A two-helix minibinder for bacterial DNA polymerase subunit beta

The starting design is a 65-residue minibinder that lays two helices against bacterial DNA polymerase subunit beta, on a surface made mostly of loops. Every structure and outcome described here is computed, and none comes from a measurement.

The target sequence, which may be one domain of the protein: MLKWPRRDEVIKALRQWLKKQRAIHPEIIQLGYFGSLAKGNWGVGSDLDLIVIIQESSIPFEKRPLAWDFDTLPVPTDILIYTTEEWQDMRKKGGRFVDTIEKEAVWLYWHKSS

The starting binder: SDSEEEREELRRELGALIDKFNMYLAMYIEHMRKFPDPGTPEAIRLARHMKFYGKRITSYTRALQ

On the binder's first helix, Glu13 and Leu17 rest on the target's Val44, with Leu17 also reaching target Trp4. Binder Lys20 lies against target Gly45, and binder Tyr24 hydrogen-bonds to target Asp47.

On the second helix, Pro41 and Ile44 meet a target helix around Leu66. The binder's Arg45, Arg48 and His49 gather around target Asp78, the arginines forming salt bridges and the histidine a hydrogen bond. Further along, binder Phe52 and Tyr53 cover target Trp4 and Pro76, and binder Arg56 reaches target Lys3 and Trp4. All mutations are in the binder, and each variant is compared with the reference, the best design so far.

What happens when L17R, Y24F and R45M are made together?

Result: The variant is far less likely to bind, by the model, and has no reliable placement on the target. Arg17 puts a charge where leucine touched target Trp4 and Val44, Phe24 lacks the hydroxyl that bonded to target Asp47, and Met45 cannot form a salt bridge with target Asp78. Any of these could be responsible.

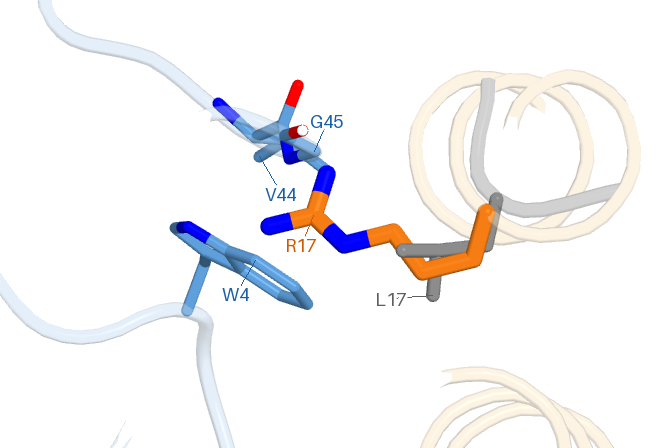
L17R, laid onto the earlier design's pose, with the old side chain gray, the new one orange and target Trp4, Val44 and Gly45 blue. The close-ups each come from a single predicted structure, whose polar contacts are dashed; the description keeps to bonds found in a majority of the models.

What does E13Y do alone?

Result: Predicted affinity decreases. Tyrosine lies against target Val44 just as glutamate does, so the contacts do not explain the drop.

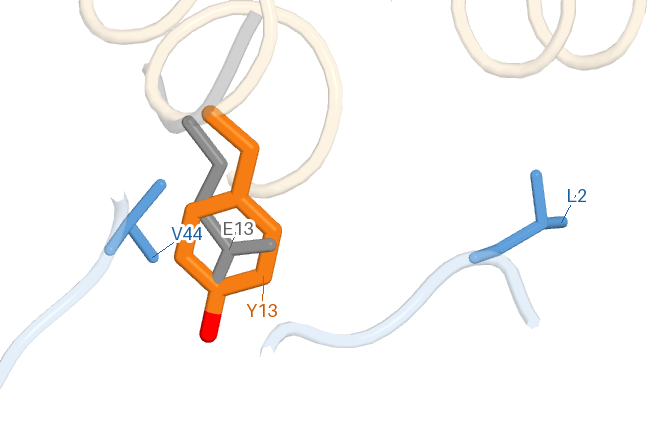
E13Y beside target Leu2 and Val44.

How does E13I fare alongside R45H?

Result: This pair comes out far behind in the prediction, with no trustworthy bound arrangement. Histidine is shorter than arginine and mostly uncharged, so it probably cannot keep the salt bridge to target Asp78. Isoleucine in place of the glutamate beside target Val44 may also contribute.

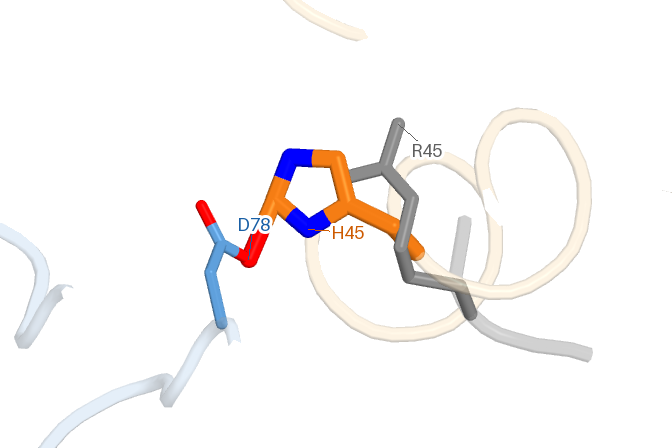
R45H beside target Asp78.

What about E13D, L17A and F52M?

Result: The variant is expected to be a much weaker binder, and its position on the target is uncertain. Aspartate and alanine shorten two side chains that touched target Val44, while methionine replaces the ring that covered target Trp4 and Pro74 through Pro76. Lost packing is a plausible cause, though no single mutation can be blamed.

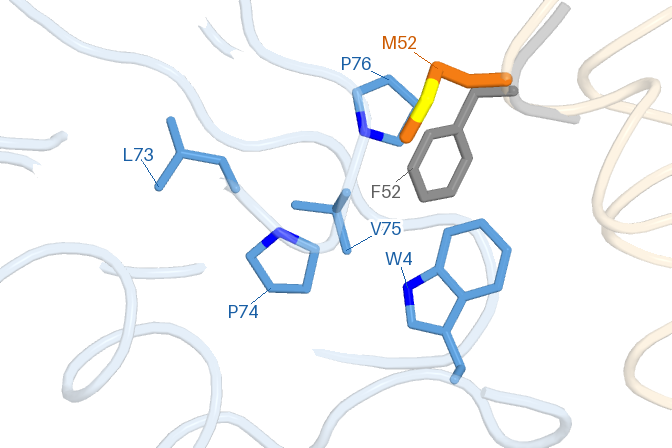
F52M among target Trp4, Pro74, Val75 and Pro76.

What follows from L10R with E13W?

Result: Predicted affinity decreases sharply, and no dependable complex emerges. Binder Leu10 only grazes target Met1 in the reference, and arginine adds a charge there. Tryptophan may be too bulky beside target Val44, which would fit the setback with tyrosine at the same position.

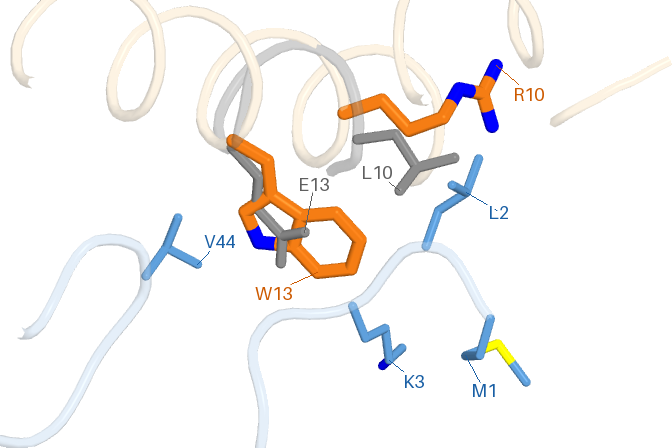
E13W and L10R near target Met1, Leu2, Lys3 and Val44.

What does A16V do alone?

Result: The variant is predicted to bind much more tightly and replaces the starting design as the reference. Alanine hardly reaches target Val44, whereas valine's two extra methyl groups settle against it, one nonpolar side chain on another.

Contacts also appear on the second helix. Binder Arg56 gains a hydrogen bond to the backbone of target Leu2, and binder Tyr60 now leans on target Lys3 and bonds to the backbone of target Trp4. The gain may therefore reflect how the whole binder sits as well as the local packing.

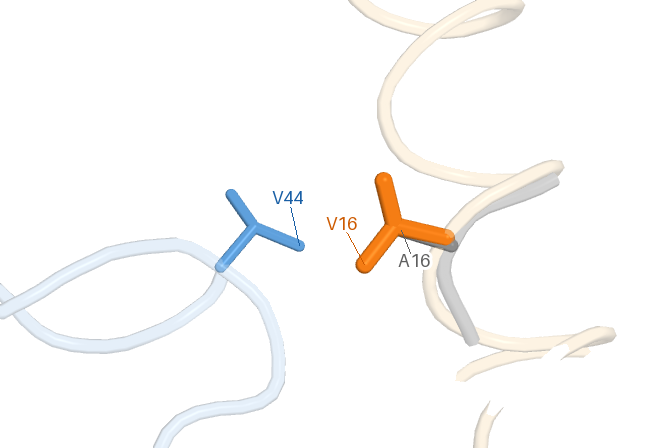
A16V beside target Val44.

With Val16 in place, how do R56Y and S59H fare?

Result: Predicted affinity increases, and both mutations enter the reference. Arg56 touched target Leu2 and Trp4 and bonded to the target backbone at Leu2, Lys3 and Pro74. Tyr56 keeps only the Pro74 bond but spreads its ring along target Leu2, Lys3, Trp4 and Pro5. His59 gives up serine's backbone bond to target Leu2 and rests against that residue instead. Broader packing seems to outweigh the lost hydrogen bonds, although this variant does not separate the two mutations.

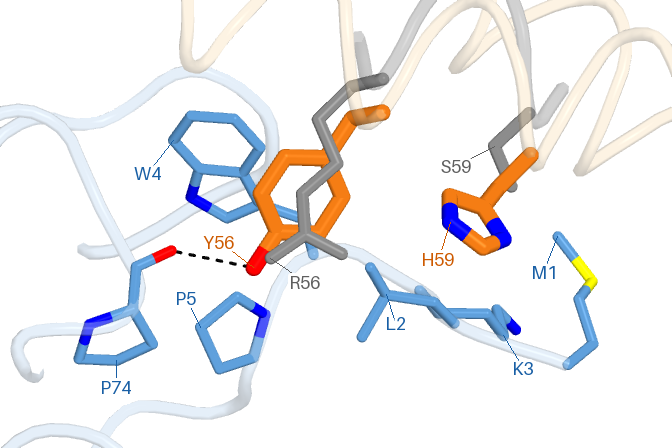
R56Y and S59H with target Met1 through Pro5 and Pro74.

What is the effect of A63Y?

Result: Predicted affinity is about the same, so the reference keeps Ala63. Both side chains touch target Met1, and the larger ring finds no additional partner.

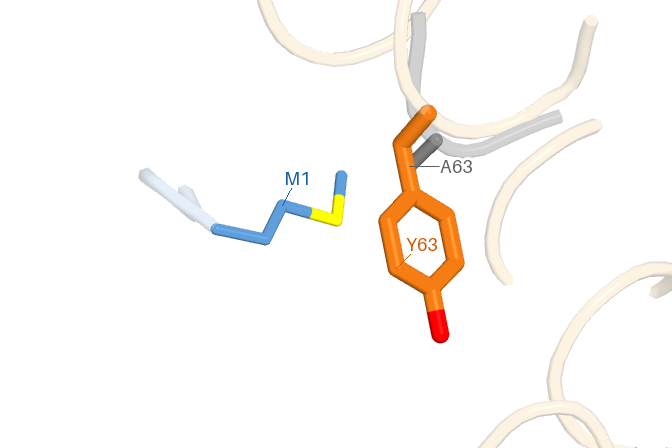
A63Y beside target Met1.

What happens with R33K, F52V and H59S?

Result: The variant comes out ahead in the prediction, and all three mutations are carried forward. Val52 stays on target Val75 and Pro76 but lacks phenylalanine's contact with Pro74, so this nonpolar patch apparently does not require a ring. Ser59 regains its bond to the backbone of target Leu2 while also lying against that residue. Position 33 has no lasting contact with the target before or after. Which mutation drives the gain is unresolved.

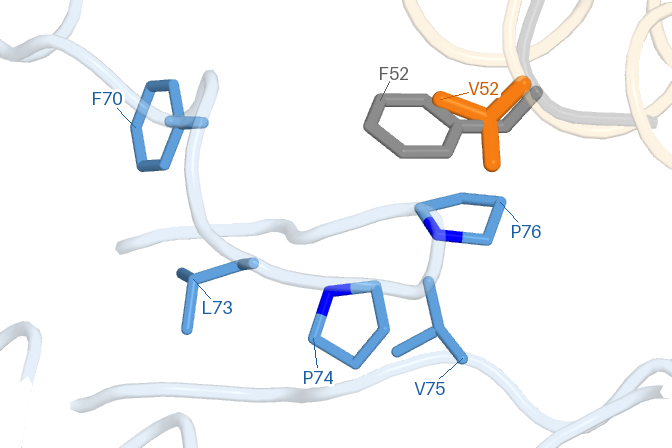
F52V near target Phe70 and Leu73 through Pro76.

How does N22L fare together with S59H?

Result: The variant is about as likely to bind as the reference, by the model, and is not kept. Neither residue at position 22 engages the target. His59 again touches target Leu2 without serine's hydrogen bond. Serine and histidine thus look roughly interchangeable here, which suggests, without proving it, that the earlier gains involving position 59 owe more to the accompanying mutations.

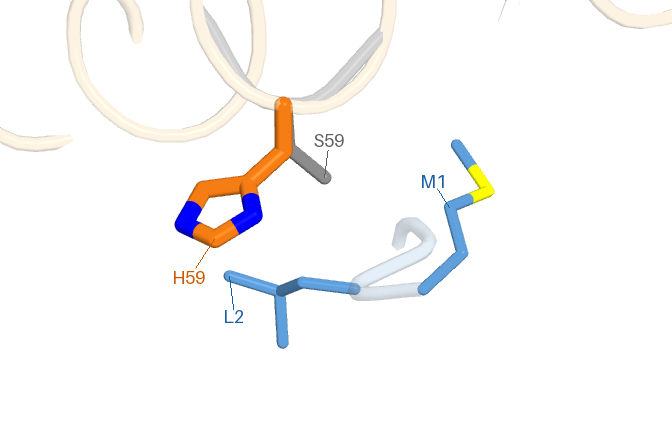
S59H beside target Met1 and Leu2.

What do K20N, S59V and Y60L do together?

Result: This combination is predicted to bind more weakly. Tyr60 lies against target Met1 and Lys3 and bonds to the backbone of target Trp4, while leucine merely brushes target Leu2. Val59 touches target Met1 and Leu2 but has no hydroxyl for the backbone bond. Asn20 scarcely reaches target Gly45, and binder Ala63 loses contact with target Met1. A looser hold on the target's N-terminal segment is a likely explanation.

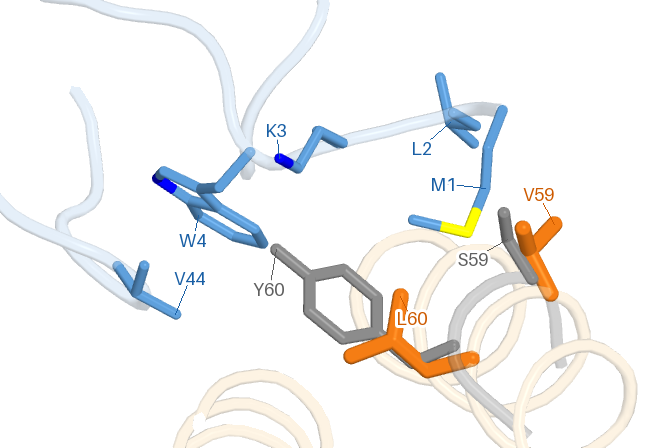
Y60L and S59V with target Met1 through Trp4 and Val44.

What about Y56V with Y60M?

Result: The variant falls far behind in the prediction. Of Tyr56's contacts, valine retains only the one with target Trp4, and Met60 just skims target Leu2. Both tyrosines' hydrogen bonds to the target backbone disappear.

The losses also spread. Binder Leu10 leaves target Met1, binder Lys55 leaves target Leu2, and binder Ser59 loses its backbone bond. Together, the two rings may hold this stretch of the target where neighbouring side chains can reach it.

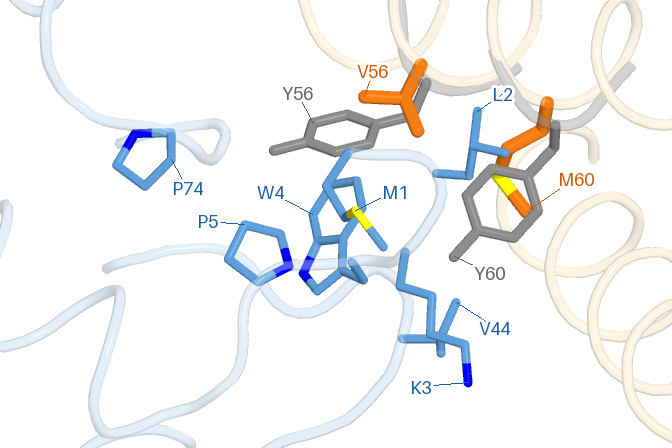
Y56V and Y60M with target Met1 through Pro5, Val44 and Pro74.

How do S59E and Y60N compare with the reference?

Result: A weaker binder is expected, and the reference stands. Glu59 touches target Leu2 but loses serine's hydrogen bond. Asn60 makes its own bond to the backbone of target Leu2, yet gives up tyrosine's contacts with target Met1, Lys3 and Trp4. A small polar group may be a poor substitute for a ring that both packs and bonds, though the new charge at 59 could also matter.

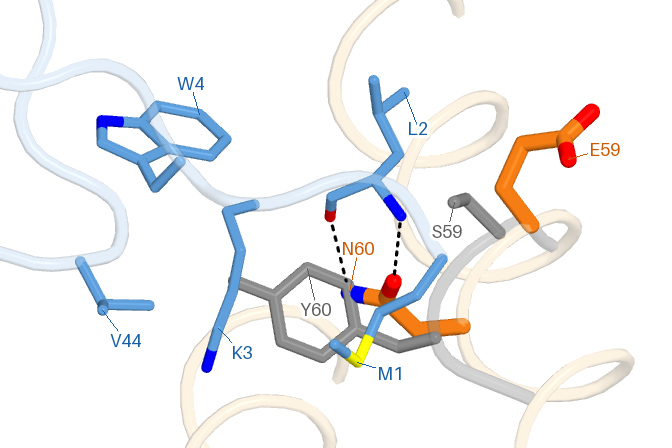
Y60N and S59E near target Met1 through Trp4 and Val44.

What does V16A do in the current reference?

Result: Predicted affinity barely changes, and Val16 stays. As before, alanine makes only glancing contact with target Val44, so the local contacts do not explain why undoing a large gain costs so little. Perhaps the remodelled second helix now holds the binder in place without valine's help. A mutation's value can depend on the sequence around it.

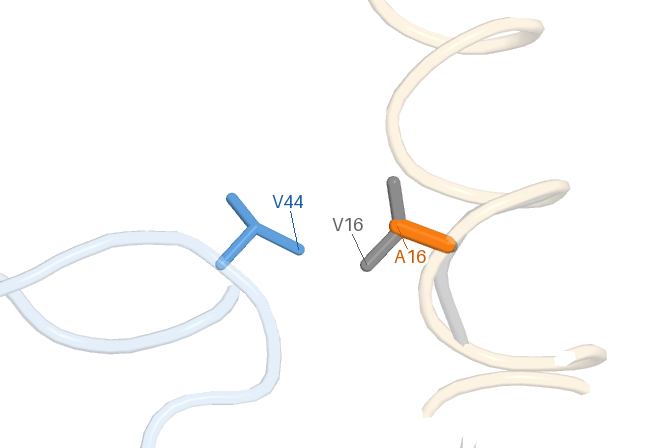
V16A beside target Val44.

What is the effect of P41V?

Result: The two designs come out roughly level in the prediction, and Pro41 remains. Valine keeps proline's contacts with target Lys63 and Leu66 but not with Glu62, suggesting that this last contact matters little.

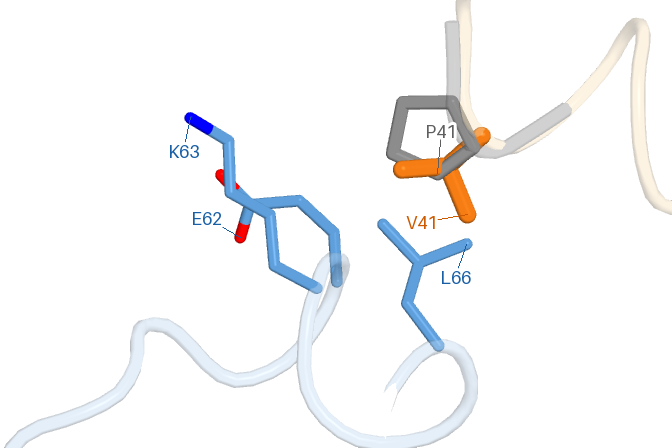
P41V against target Glu62, Lys63 and Leu66.

What follows from K20Q, E30R and K34E?

Result: The model finds binding about equally likely, so the reference is unchanged. Gln20 only grazes target Gly45, where lysine lies against it, with no evident cost. Positions 30 and 34 make no consistent target contact in either design, which probably explains why both charges can be reversed.

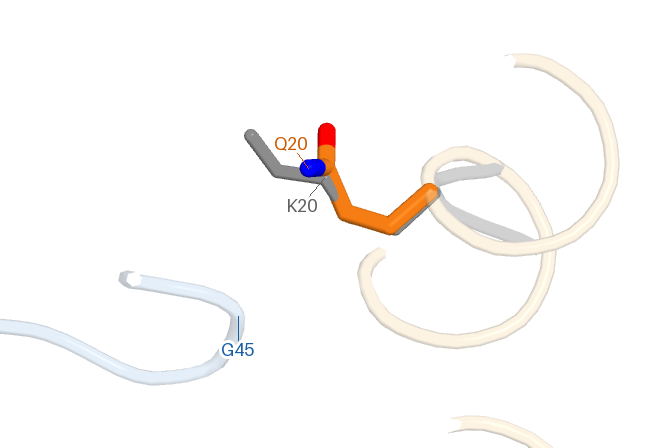
K20Q beside target Gly45.

How do D2L, D19E and V52I fare?

Result: Expected binding strength is much the same, and none of the three is kept. Binder positions 2 and 19 do not engage the target in either form. Ile52 covers target Val75 and Pro76 just as valine does, so either branched nonpolar side chain seems to suit the patch.

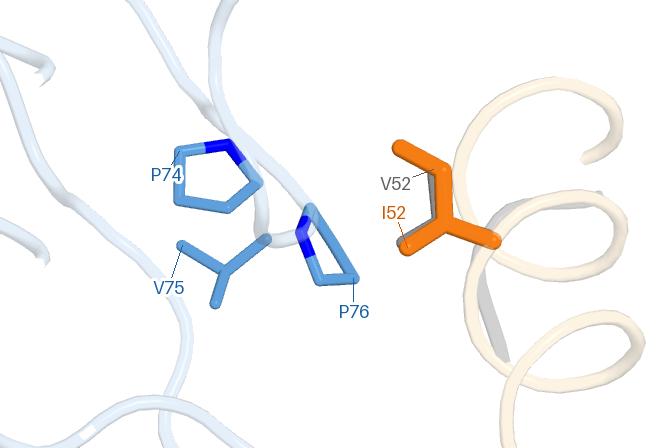
V52I beside target Pro74, Val75 and Pro76.

The best design overall carries A16V, R33K, F52V and R56Y, with position 59 back at its original serine. It is predicted to bind much more tightly than the starting design, and its interface is modelled with confidence.

Its sequence: SDSEEEREELRRELGVLIDKFNMYLAMYIEHMKKFPDPGTPEAIRLARHMKVYGKYITSYTRALQ

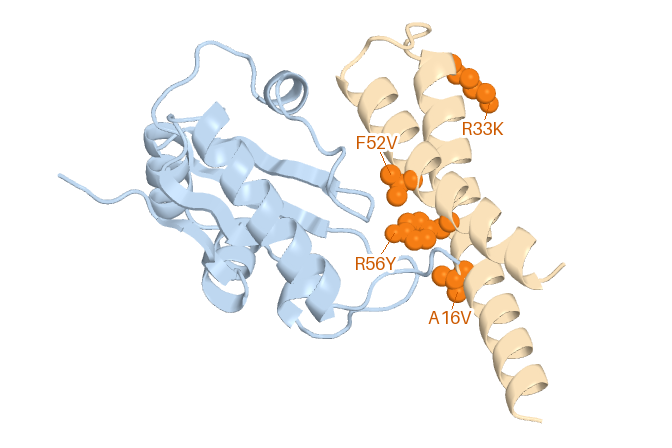
The whole final complex, with the target pale blue, the binder pale orange and the side chains that differ from the start as orange spheres.

The predictions favor a binder that holds the target's N-terminal segment, Met1 through Pro5, with tyrosines at binder positions 56 and 60. Each offers a broad ring for packing and a hydrogen bond to the target backbone. Nearby, binder position 59 accepts serine or histidine, and valine or isoleucine at 52 suits target Val75 and Pro76. On the first helix, the favored arrangement puts Glu13, Val16 and Leu17 around target Val44, although valine matters less in the final sequence.

The best model also keeps its polar contacts, with binder Arg45 and His49 on target Asp78, binder Arg48 on the backbone of target Thr77, and binder Tyr24 on target Asp47. Support for these is less direct. Arg45 and Tyr24 change only alongside other mutations, while Arg48, His49 and the binder's well-packed Tyr53 are never varied.

The predictions argue against swapping Tyr56 or Tyr60 for smaller, nonaromatic side chains, and against an aromatic residue at binder position 13. They also disfavor combinations that remove the Arg45 salt bridge or replace Leu17 with a charged or very small residue. The room for variation appears to lie at the edges of the interface, at binder positions 41 and 63, and at positions that make no lasting contact with the target.